# A minibinder against an actinomycete UspA domain

The starting design is a 63-residue minibinder that sets one helix and one strand against a UspA domain-containing protein from Actinomycetes.

Target sequence: MTHADHIVVGVDGSDSSEAALRWAIAQARLTSGTITALMTWELPALYDWPMPTAEEVSQTSQNQLAKVIANATGGDDSVPVAPRVAHGHPAKALLRLAADSDASLLVVGSRGLGTFRRVLLGSVAQYCVQHATCPVVVVRR

Starting design: MTERERRLMDRARSIIETSLAEGADIVIYTPELNDELLAEFARRYGDSVIERNREGLVRIHYQ

Co-folded model of the target and the binder:
Amino acid sequence: MTHADHIVVGVDGSDSSEAALRWAIAQARLTSGTITALMTWELPALYDWPMPTAEEVSQTSQNQLAKVIANATGGDDSVPVAPRVAHGHPAKALLRLAADSDASLLVVGSRGLGTFRRVLLGSVAQYCVQHATCPVVVVRR
Amino acid sequence: MTERERRLMDRARSIIETSLAEGADIVIYTPELNDELLAEFARRYGDSVIERNREGLVRIHYQ
Repeated sequence: MTHADHIVVGVDGSDSSEAALRWAIAQARLTSGTITALMTWELPALYDWPMPTAEEVSQTSQNQLAKVIANATGGDDSVPVAPRVAHGHPAKALLRLAADSDASLLVVGSRGLGTFRRVLLGSVAQYCVQHATCPVVVVRR
Repeated sequence: MTERERRLMDRARSIIETSLAEGADIVIYTPELNDELLAEFARRYGDSVIERNREGLVRIHYQ
């Protein structure tokens, strides 16, 4: 059995990542595909007190991801969007998920949170482009 | 054209169609695109919005 189109999308709350998710939803609608939307988290530095637990940080990321998905779909259930949160570096987590799920397409925003507006391609997008074995779509807006 | 090449063309066509419909400005990177497929896309969709560098990067701009 050959797989259907499965799209992995990176989401970090930035405008370009939300545009990437909206683009991926439109693409999956056209091809009758599915989406896994991935957000990553990391523990804060040890010098911050009180320290949130890994579970608390993961839950915050899950809540944020759910909000971004709801905004992007506008309540439209026609395209399955599975949320996924993971600990670690965004680009490495995206590449691992894309490989493990045999994704047909990896979609990222051109810039992440904290990237200067003049920068055309943020570090996550650059890393994904350099290392992905499936096609990568970089969405600017 | 091979079966794999046809799948690449179909996927790229759907990506272009989605991008035009959404008014999105995207860049596509694919390791399997070749000069013949790029020429076919330029013929169908116009060469002013499609470019390639030596690493296989295909840029599609939407106005």

The binder's first helix lies against the target helix bearing Trp23, Ala26 and Gln27. After a loop, its first strand pairs with a target strand, backbone to backbone, at target Val136, Val138 and Arg140. All structures and binding changes here come from computer prediction, and none is measured in an experiment.

Each trial makes swaps in the working design, the best binder so far, and is judged against it.

## The paired strand and the first helix

Trial 1. What happens with threonine in place of Ala24 and lysine in place of Ile26? The loop alanine grazes target Trp23 and Arg141, while the strand isoleucine rests against Trp23, Val137 and Val139.

Result: The pair is predicted to impair binding. Thr24 has no lasting contact, Lys26 only skims target Val138 and Val139, and binder Asp25 and Thr30 lose target Arg140 and Pro135, respectively. A charge probably suits this nonpolar patch poorly, though either swap could contribute.

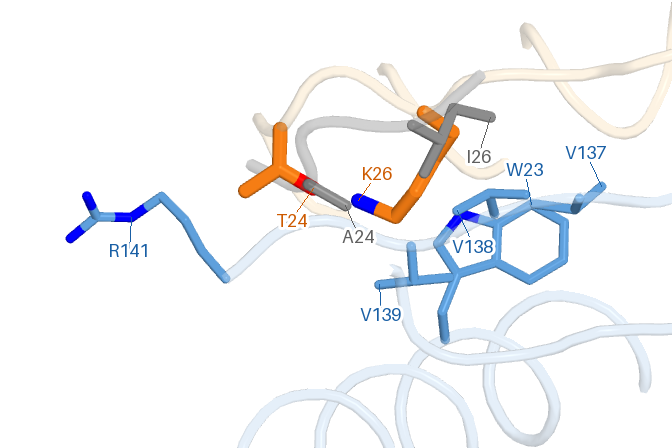
Lysine in place of Ile26 and threonine in place of Ala24, old side chains gray and new ones orange, with target Trp23, Val137, Val139 and Arg141 in blue. In every panel, a dashed line is a polar contact in that particular model; the description keeps to bonds found in a majority of the models.

Trial 2. Helix residue Thr18 lies against target Trp23, Ala26 and Gln27, hydrogen bonding to the last. How does isoleucine in place of Thr18 fare?

Result: The predicted effect is strongly negative. No reliable bound arrangement emerges, so the new contacts are unknown. Losing the threonine hydroxyl may be part of the cost.

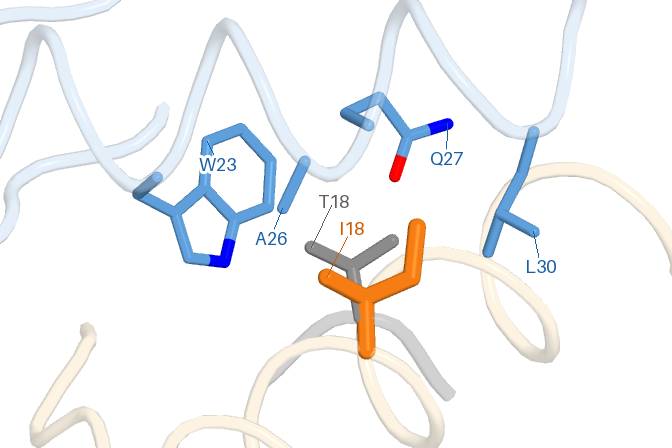
Isoleucine in place of Thr18, with target Trp23, Ala26, Gln27 and Leu30.

Trial 3. What about proline in place of Ala24, with arginine in place of Tyr29? The alanine makes only glancing contact; the strand tyrosine covers target Val129 and Val138 and pairs its backbone with Val136.

Result: This is expected to be a weaker binder. Pro24 meets target Val139, and binder Arg11 bonds to the backbone of target Ser104. Arg29 hydrogen bonds to the target backbone at Val129 and Ala132 but leaves Val138. Lost aromatic packing may outweigh these gains, although the proline could also matter.

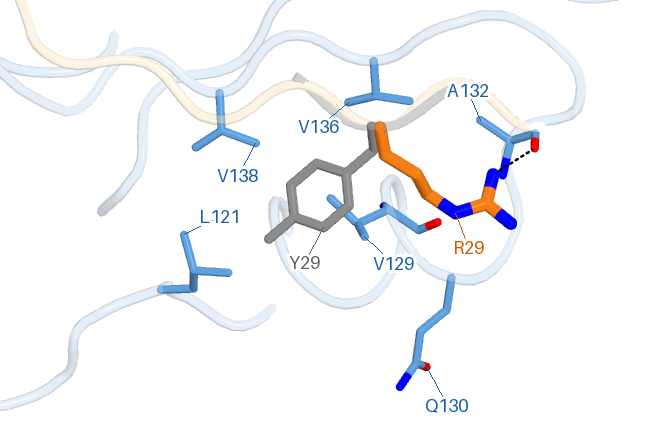
Arginine in place of Tyr29, with target Val129, Ala132, Val136 and Val138.

## The helix and its adjoining loop

Trial 4. Helix residue Arg11 brushes target Gln27, Ser104 and Pro135, as binder Ala24 does Trp23 and Arg141. What follows from lysine in place of Arg11 and glutamine in place of Ala24?

Result: The predicted effect is negative. Lys11 forms a salt bridge with target Asp5, and Gln24 settles against target Trp23. These added contacts do not explain the decline.

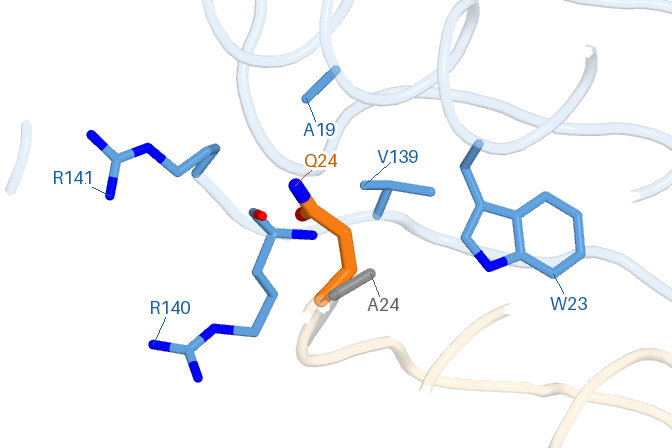
Glutamine in place of Ala24, with target Ala19, Trp23 and Arg141.

Trial 5. How does the design respond to asparagine in place of Ser14 and serine in place of Ala24? Ser14, on the helix, hydrogen bonds to target Gln27, while Ala24 sits at the fringe of target Trp23 and Arg141.

Result: Predicted binding is about the same, and neither swap is kept. Asn14 exchanges the hydrogen bond for contact with target Leu30 and Thr31, perhaps an even trade. Ser24 behaves much like the alanine.

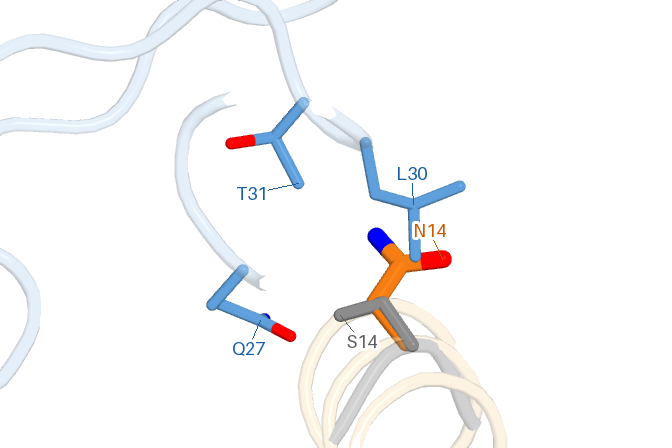
Asparagine in place of Ser14, with target Gln27, Leu30 and Thr31.

Trial 6. Helix residue Ser19 hydrogen bonds to target Trp23, and loop residue Gly46 has no regular target partner. What comes of alanine in place of Ser19 and proline in place of Gly46?

Result: The swaps are predicted to improve binding, and both enter the working design. Ala19 only grazes Trp23 and Pro46 remains unengaged, so their contacts offer no explanation. Alanine may steady the helix, or proline may stiffen the loop.

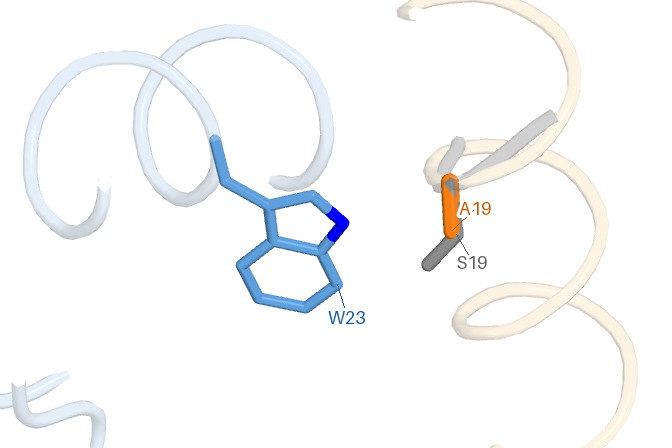
Alanine in place of Ser19, with target Trp23.

Trial 7. What is the effect of leucine in place of Ile15 and glutamate in place of Asp35? Ile15 reaches from the first helix to target Trp23, Leu105 and Val137; Asp35, on the second helix, makes no consistent contact.

Result: The variant is expected to be a much weaker binder. Leu15 retains those partners and adds Gln27, binder Arg11 bonds to target Ser104, and Glu35 stays off the interface. Nothing in these contacts accounts for the drop.

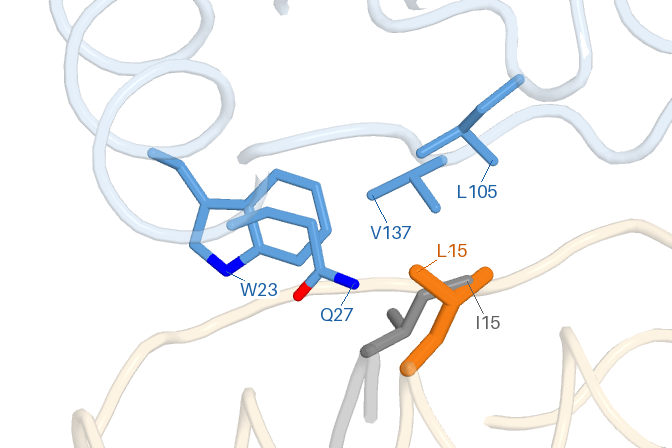
Leucine in place of Ile15, with target Trp23, Gln27, Leu105 and Val137.

## Around target Trp23 and Arg140

Trial 8. Strand residue Ile26 nestles among target Trp23, Val137 and Val139. How does methionine in place of Ile26 compare?

Result: It is predicted to impair binding greatly. Met26 holds Trp23 and Val137 but misses Val139, and binder Asp25 no longer rests on target Arg141. Isoleucine branches next to the backbone, which favors strands, and a flexible, unbranched chain may support this one less well.

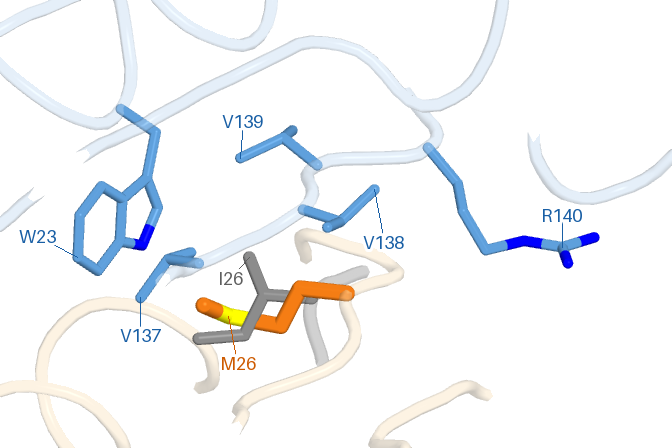
Methionine in place of Ile26, with target Trp23, Val137 and Val139.

Trial 9. In the working design, strand residue Asp25 lies against target Arg140 and Arg141, makes backbone hydrogen bonds with both, and forms a salt bridge with Arg140. What does tyrosine in place of Asp25 do?

Result: A much weaker binder is expected. Tyr25 keeps its packing and backbone pairing with Arg140 but loses the salt bridge and its hold on Arg141. This positively charged stretch appears to prefer an acidic partner.

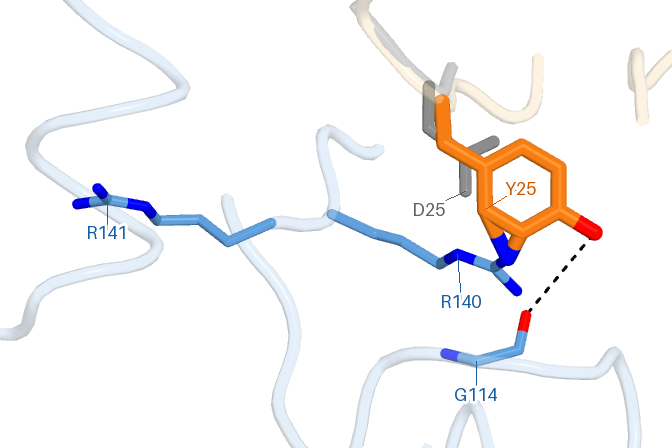
Tyrosine in place of Asp25, with target Gly114, Arg140 and Arg141.

Trial 10. What happens with alanine in place of Leu8 and leucine in place of Ala24? Helix residue Leu8 has no stable target contact, and Ala24 just reaches target Trp23 and Arg141.

Result: The predicted effect is strongly positive, and both swaps are carried forward. Leu24 presses against Trp23, binder Glu32 gains target Pro135, and binder Asp25 stops packing against Arg141. Covering the tryptophan ring with a larger nonpolar group is a plausible cause, though Ala8 may contribute.

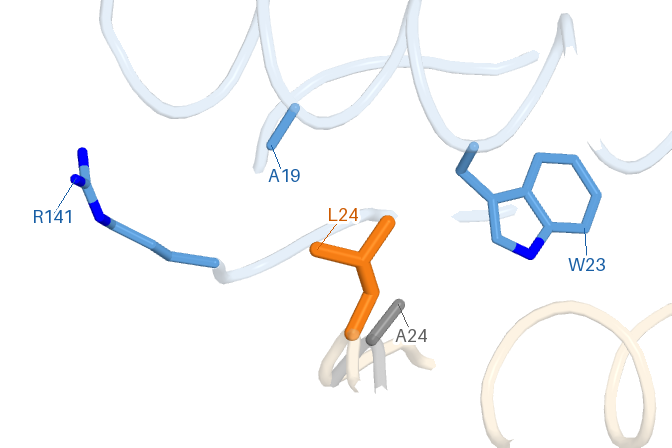
Leucine in place of Ala24, with target Ala19, Trp23 and Arg141.

Trial 11. Binder Ile15 spans target Trp23, Leu105 and Val137. What about asparagine in place of Ile15?

Result: This swap is predicted to impair binding. Asn15 stays against Trp23, bonds to it through its backbone and hydrogen bonds to Gln27, but abandons Leu105 and Val137. The polar bonds seem not to repay the lost nonpolar contact, although the earlier leucine variant suggests that such contact is no guarantee.

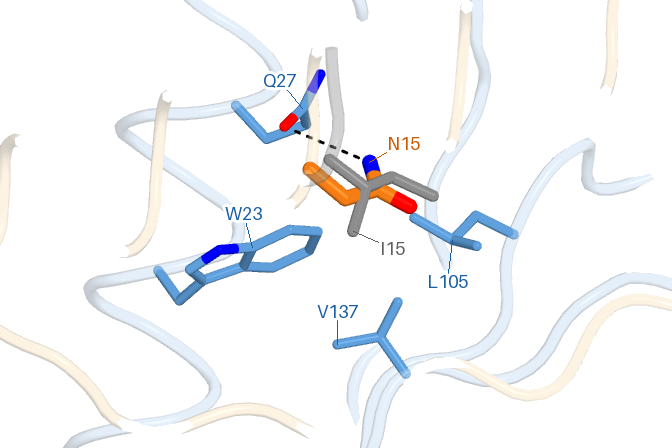
Asparagine in place of Ile15, with target Trp23, Gln27, Leu105 and Val137.

Trial 12. Helix residue Glu22 leans on target Ala26, and binder Ile26 on Trp23, Val137 and Val139. How do arginine in place of Glu22 and leucine in place of Ile26 fare?

Result: Their predicted effect is sharply negative. Arg22 adds Trp23, while Leu26 loses Val139. Binder Thr18 shifts from target Ala26 to Leu30, and binder Pro31 leaves target Pro135. Leucine's different branching may spoil the fit, but its share cannot be separated from that of the charge reversal.

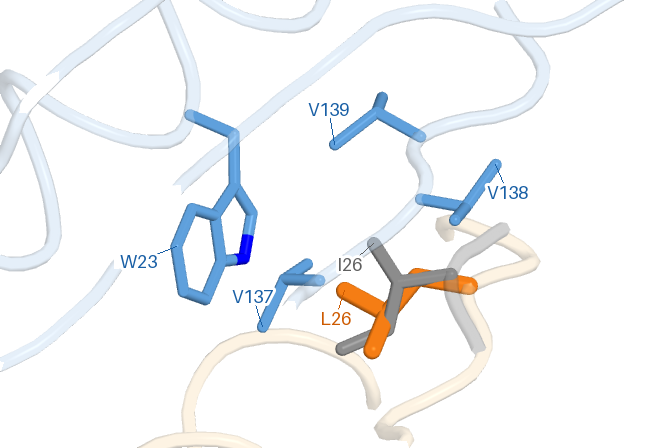
Leucine in place of Ile26, with target Trp23, Val137 and Val139.

Trial 13. At that same patch of target Trp23, Val137 and Val139, what comes of tryptophan in place of Ile26?

Result: This is expected to be a far weaker binder. Trp26 merely brushes target Val138, and the salt bridge from binder Asp25 to target Arg140 disappears. The ring system is probably too bulky for the site.

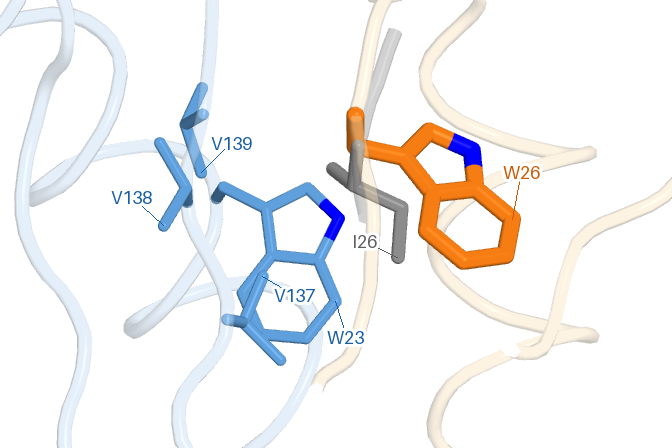
Tryptophan in place of Ile26, with target Trp23, Val137, Val138 and Val139.

Trial 14. What if methionine in place of Ile26 comes with isoleucine in place of Pro31? Ile26 contacts target Trp23, Val137 and Val139; Pro31, in the loop beyond the strand, sits against target Cys134 and Pro135.

Result: The combination is predicted to impair binding. Ile31 only skims target Thr133, while Met26 this time keeps all of Ile26's partners. Lost loop packing, methionine's flexibility or both could be responsible.

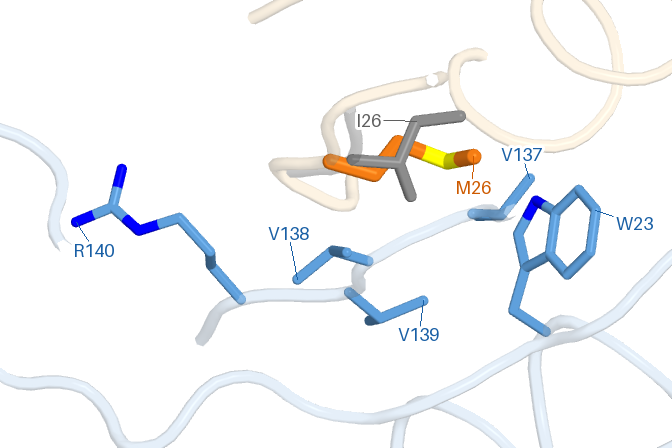
Methionine in place of Ile26, with target Trp23, Val137, Val139 and Arg140.

## Near target Gln27 and Val129

Trial 15. Binder Thr18 fits against target Trp23, Ala26 and Gln27, with a hydrogen bond to Gln27. What is the effect of arginine in place of Thr18?

Result: The swap is predicted to impair binding severely. Arg18 retains those contacts, adds Leu30 and bonds to the Trp23 backbone. Binder Arg11 gains target Ser104, while binder Glu22 loses Ala26. The contacts hardly explain so large a loss, though a long side chain may crowd the facing helices.

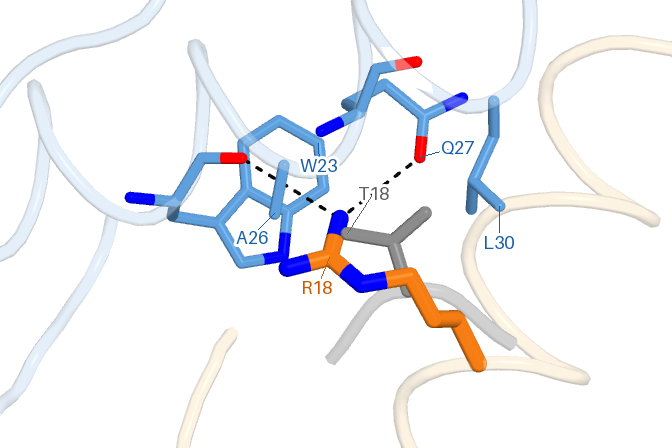
Arginine in place of Thr18, with target Trp23, Ala26, Gln27 and Leu30.

Trial 16. Binder Tyr29 lies over target Val129 and Val138, its backbone paired with Val136. How does isoleucine in place of Tyr29 compare?

Result: A far weaker binder is expected. Ile29 preserves the pairing and the Val129 contact but loses Val138. Binder Ile26 also parts from target Trp23, and binder Pro31 from target Pro135. As with arginine here, the ring's broad surface seems to be missed.

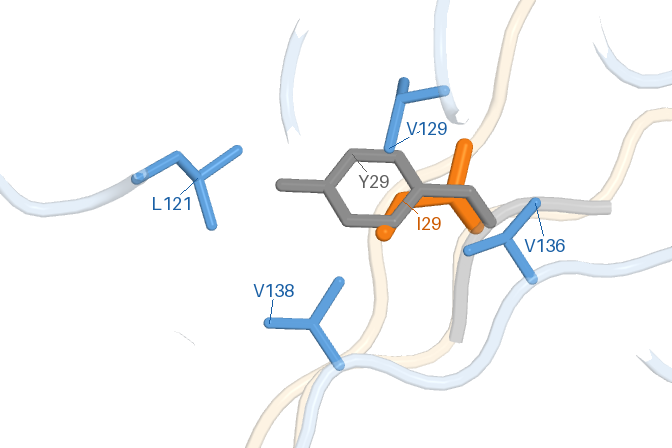
Isoleucine in place of Tyr29, with target Leu121, Val129, Val136 and Val138.

Trial 17. What happens with arginine in place of Pro31, the loop residue resting on target Cys134 and Pro135?

Result: This is expected to be a stronger binder, and it becomes the working design. Arg31 trades that packing for a hydrogen bond to the backbone of target Gln130. Its long reach and polar tip probably supply what isoleucine cannot.

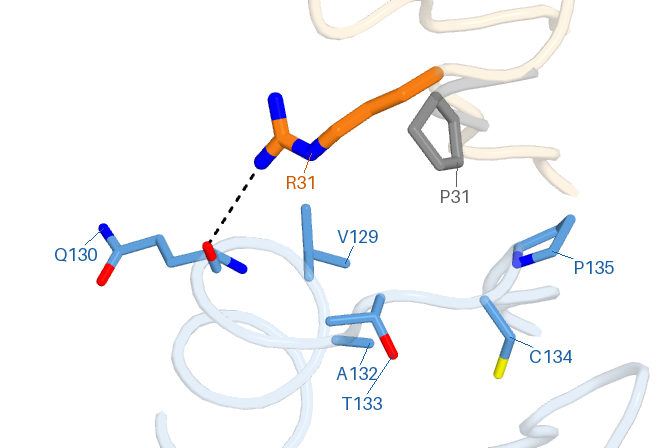
Arginine in place of Pro31, with target Gln130, Cys134 and Pro135.

Trial 18. On the first helix, Asp10 has no lasting target partner, while Ile15 meets target Trp23, Leu105 and Val137. What follows from glutamate in place of Asp10 and tyrosine in place of Ile15?

Result: The predicted effect is roughly neutral, and the working design stands. Glu10 remains unengaged. Tyr15 keeps the old partners, adds Gln27 and bonds through its backbone to Trp23, suggesting that this site has room for a ring.

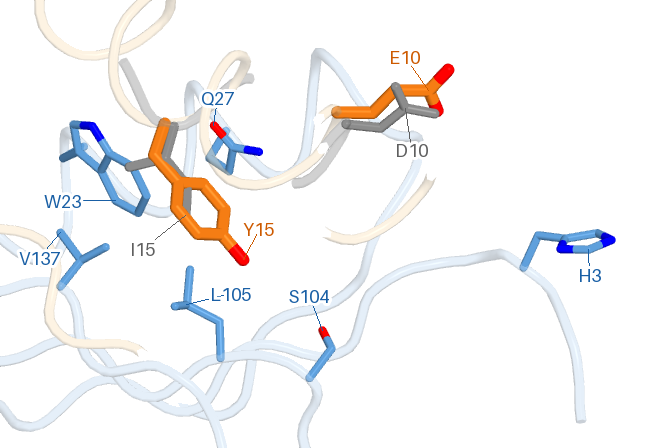
Tyrosine in place of Ile15 and glutamate in place of Asp10, with target Trp23, Gln27, Leu105 and Val137.

## The whole interface

The best design carries alanine in place of both Leu8 and Ser19, leucine in place of Ala24, arginine in place of Pro31 and proline in place of Gly46. Its interface is modelled with confidence, and it is expected to be a much stronger binder than the start.

Final design: MTERERRAMDRARSIIETALAEGLDIVIYTRELNDELLAEFARRYPDSVIERNREGLVRIHYQ

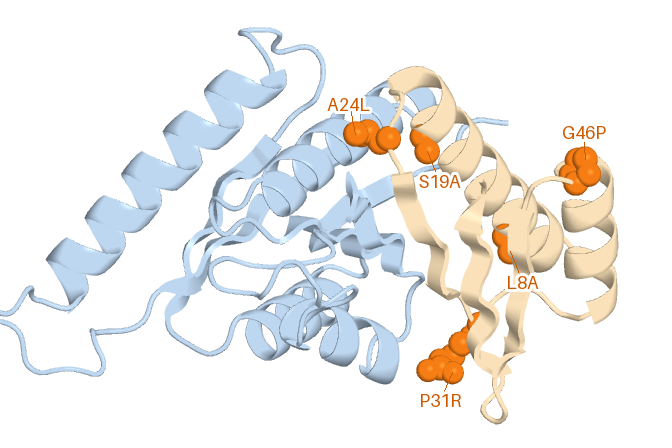
The final complex, with the target pale blue, the binder pale orange and side chains that differ from the start as orange spheres.

The predictions favor a binder that pairs its strand with target Val136 through Arg141 and gathers nonpolar side chains around target Trp23. Along that strand, they prefer aspartate at binder position 25 facing Arg140, isoleucine at 26 against Val137 and Val139, and tyrosine's ring at 29 over Val129 and Val138.

On the helix, they favor small, polar threonine at 18 beside target Gln27, and isoleucine at 15, where tyrosine also appears tolerated. In the loops, they favor arginine at 31 reaching the target backbone and probably leucine at 24 against Trp23. Binder Leu24 is supported only together with Ala8, as Ala19 is with Pro46.

The predictions argue against isoleucine or arginine at binder position 18, asparagine and possibly leucine at 15, and giving up the acid at 25 or the ring at 29. At 26, they discourage charged, bulky and even similarly sized substitutes, so shape appears to matter there as well as nonpolar character.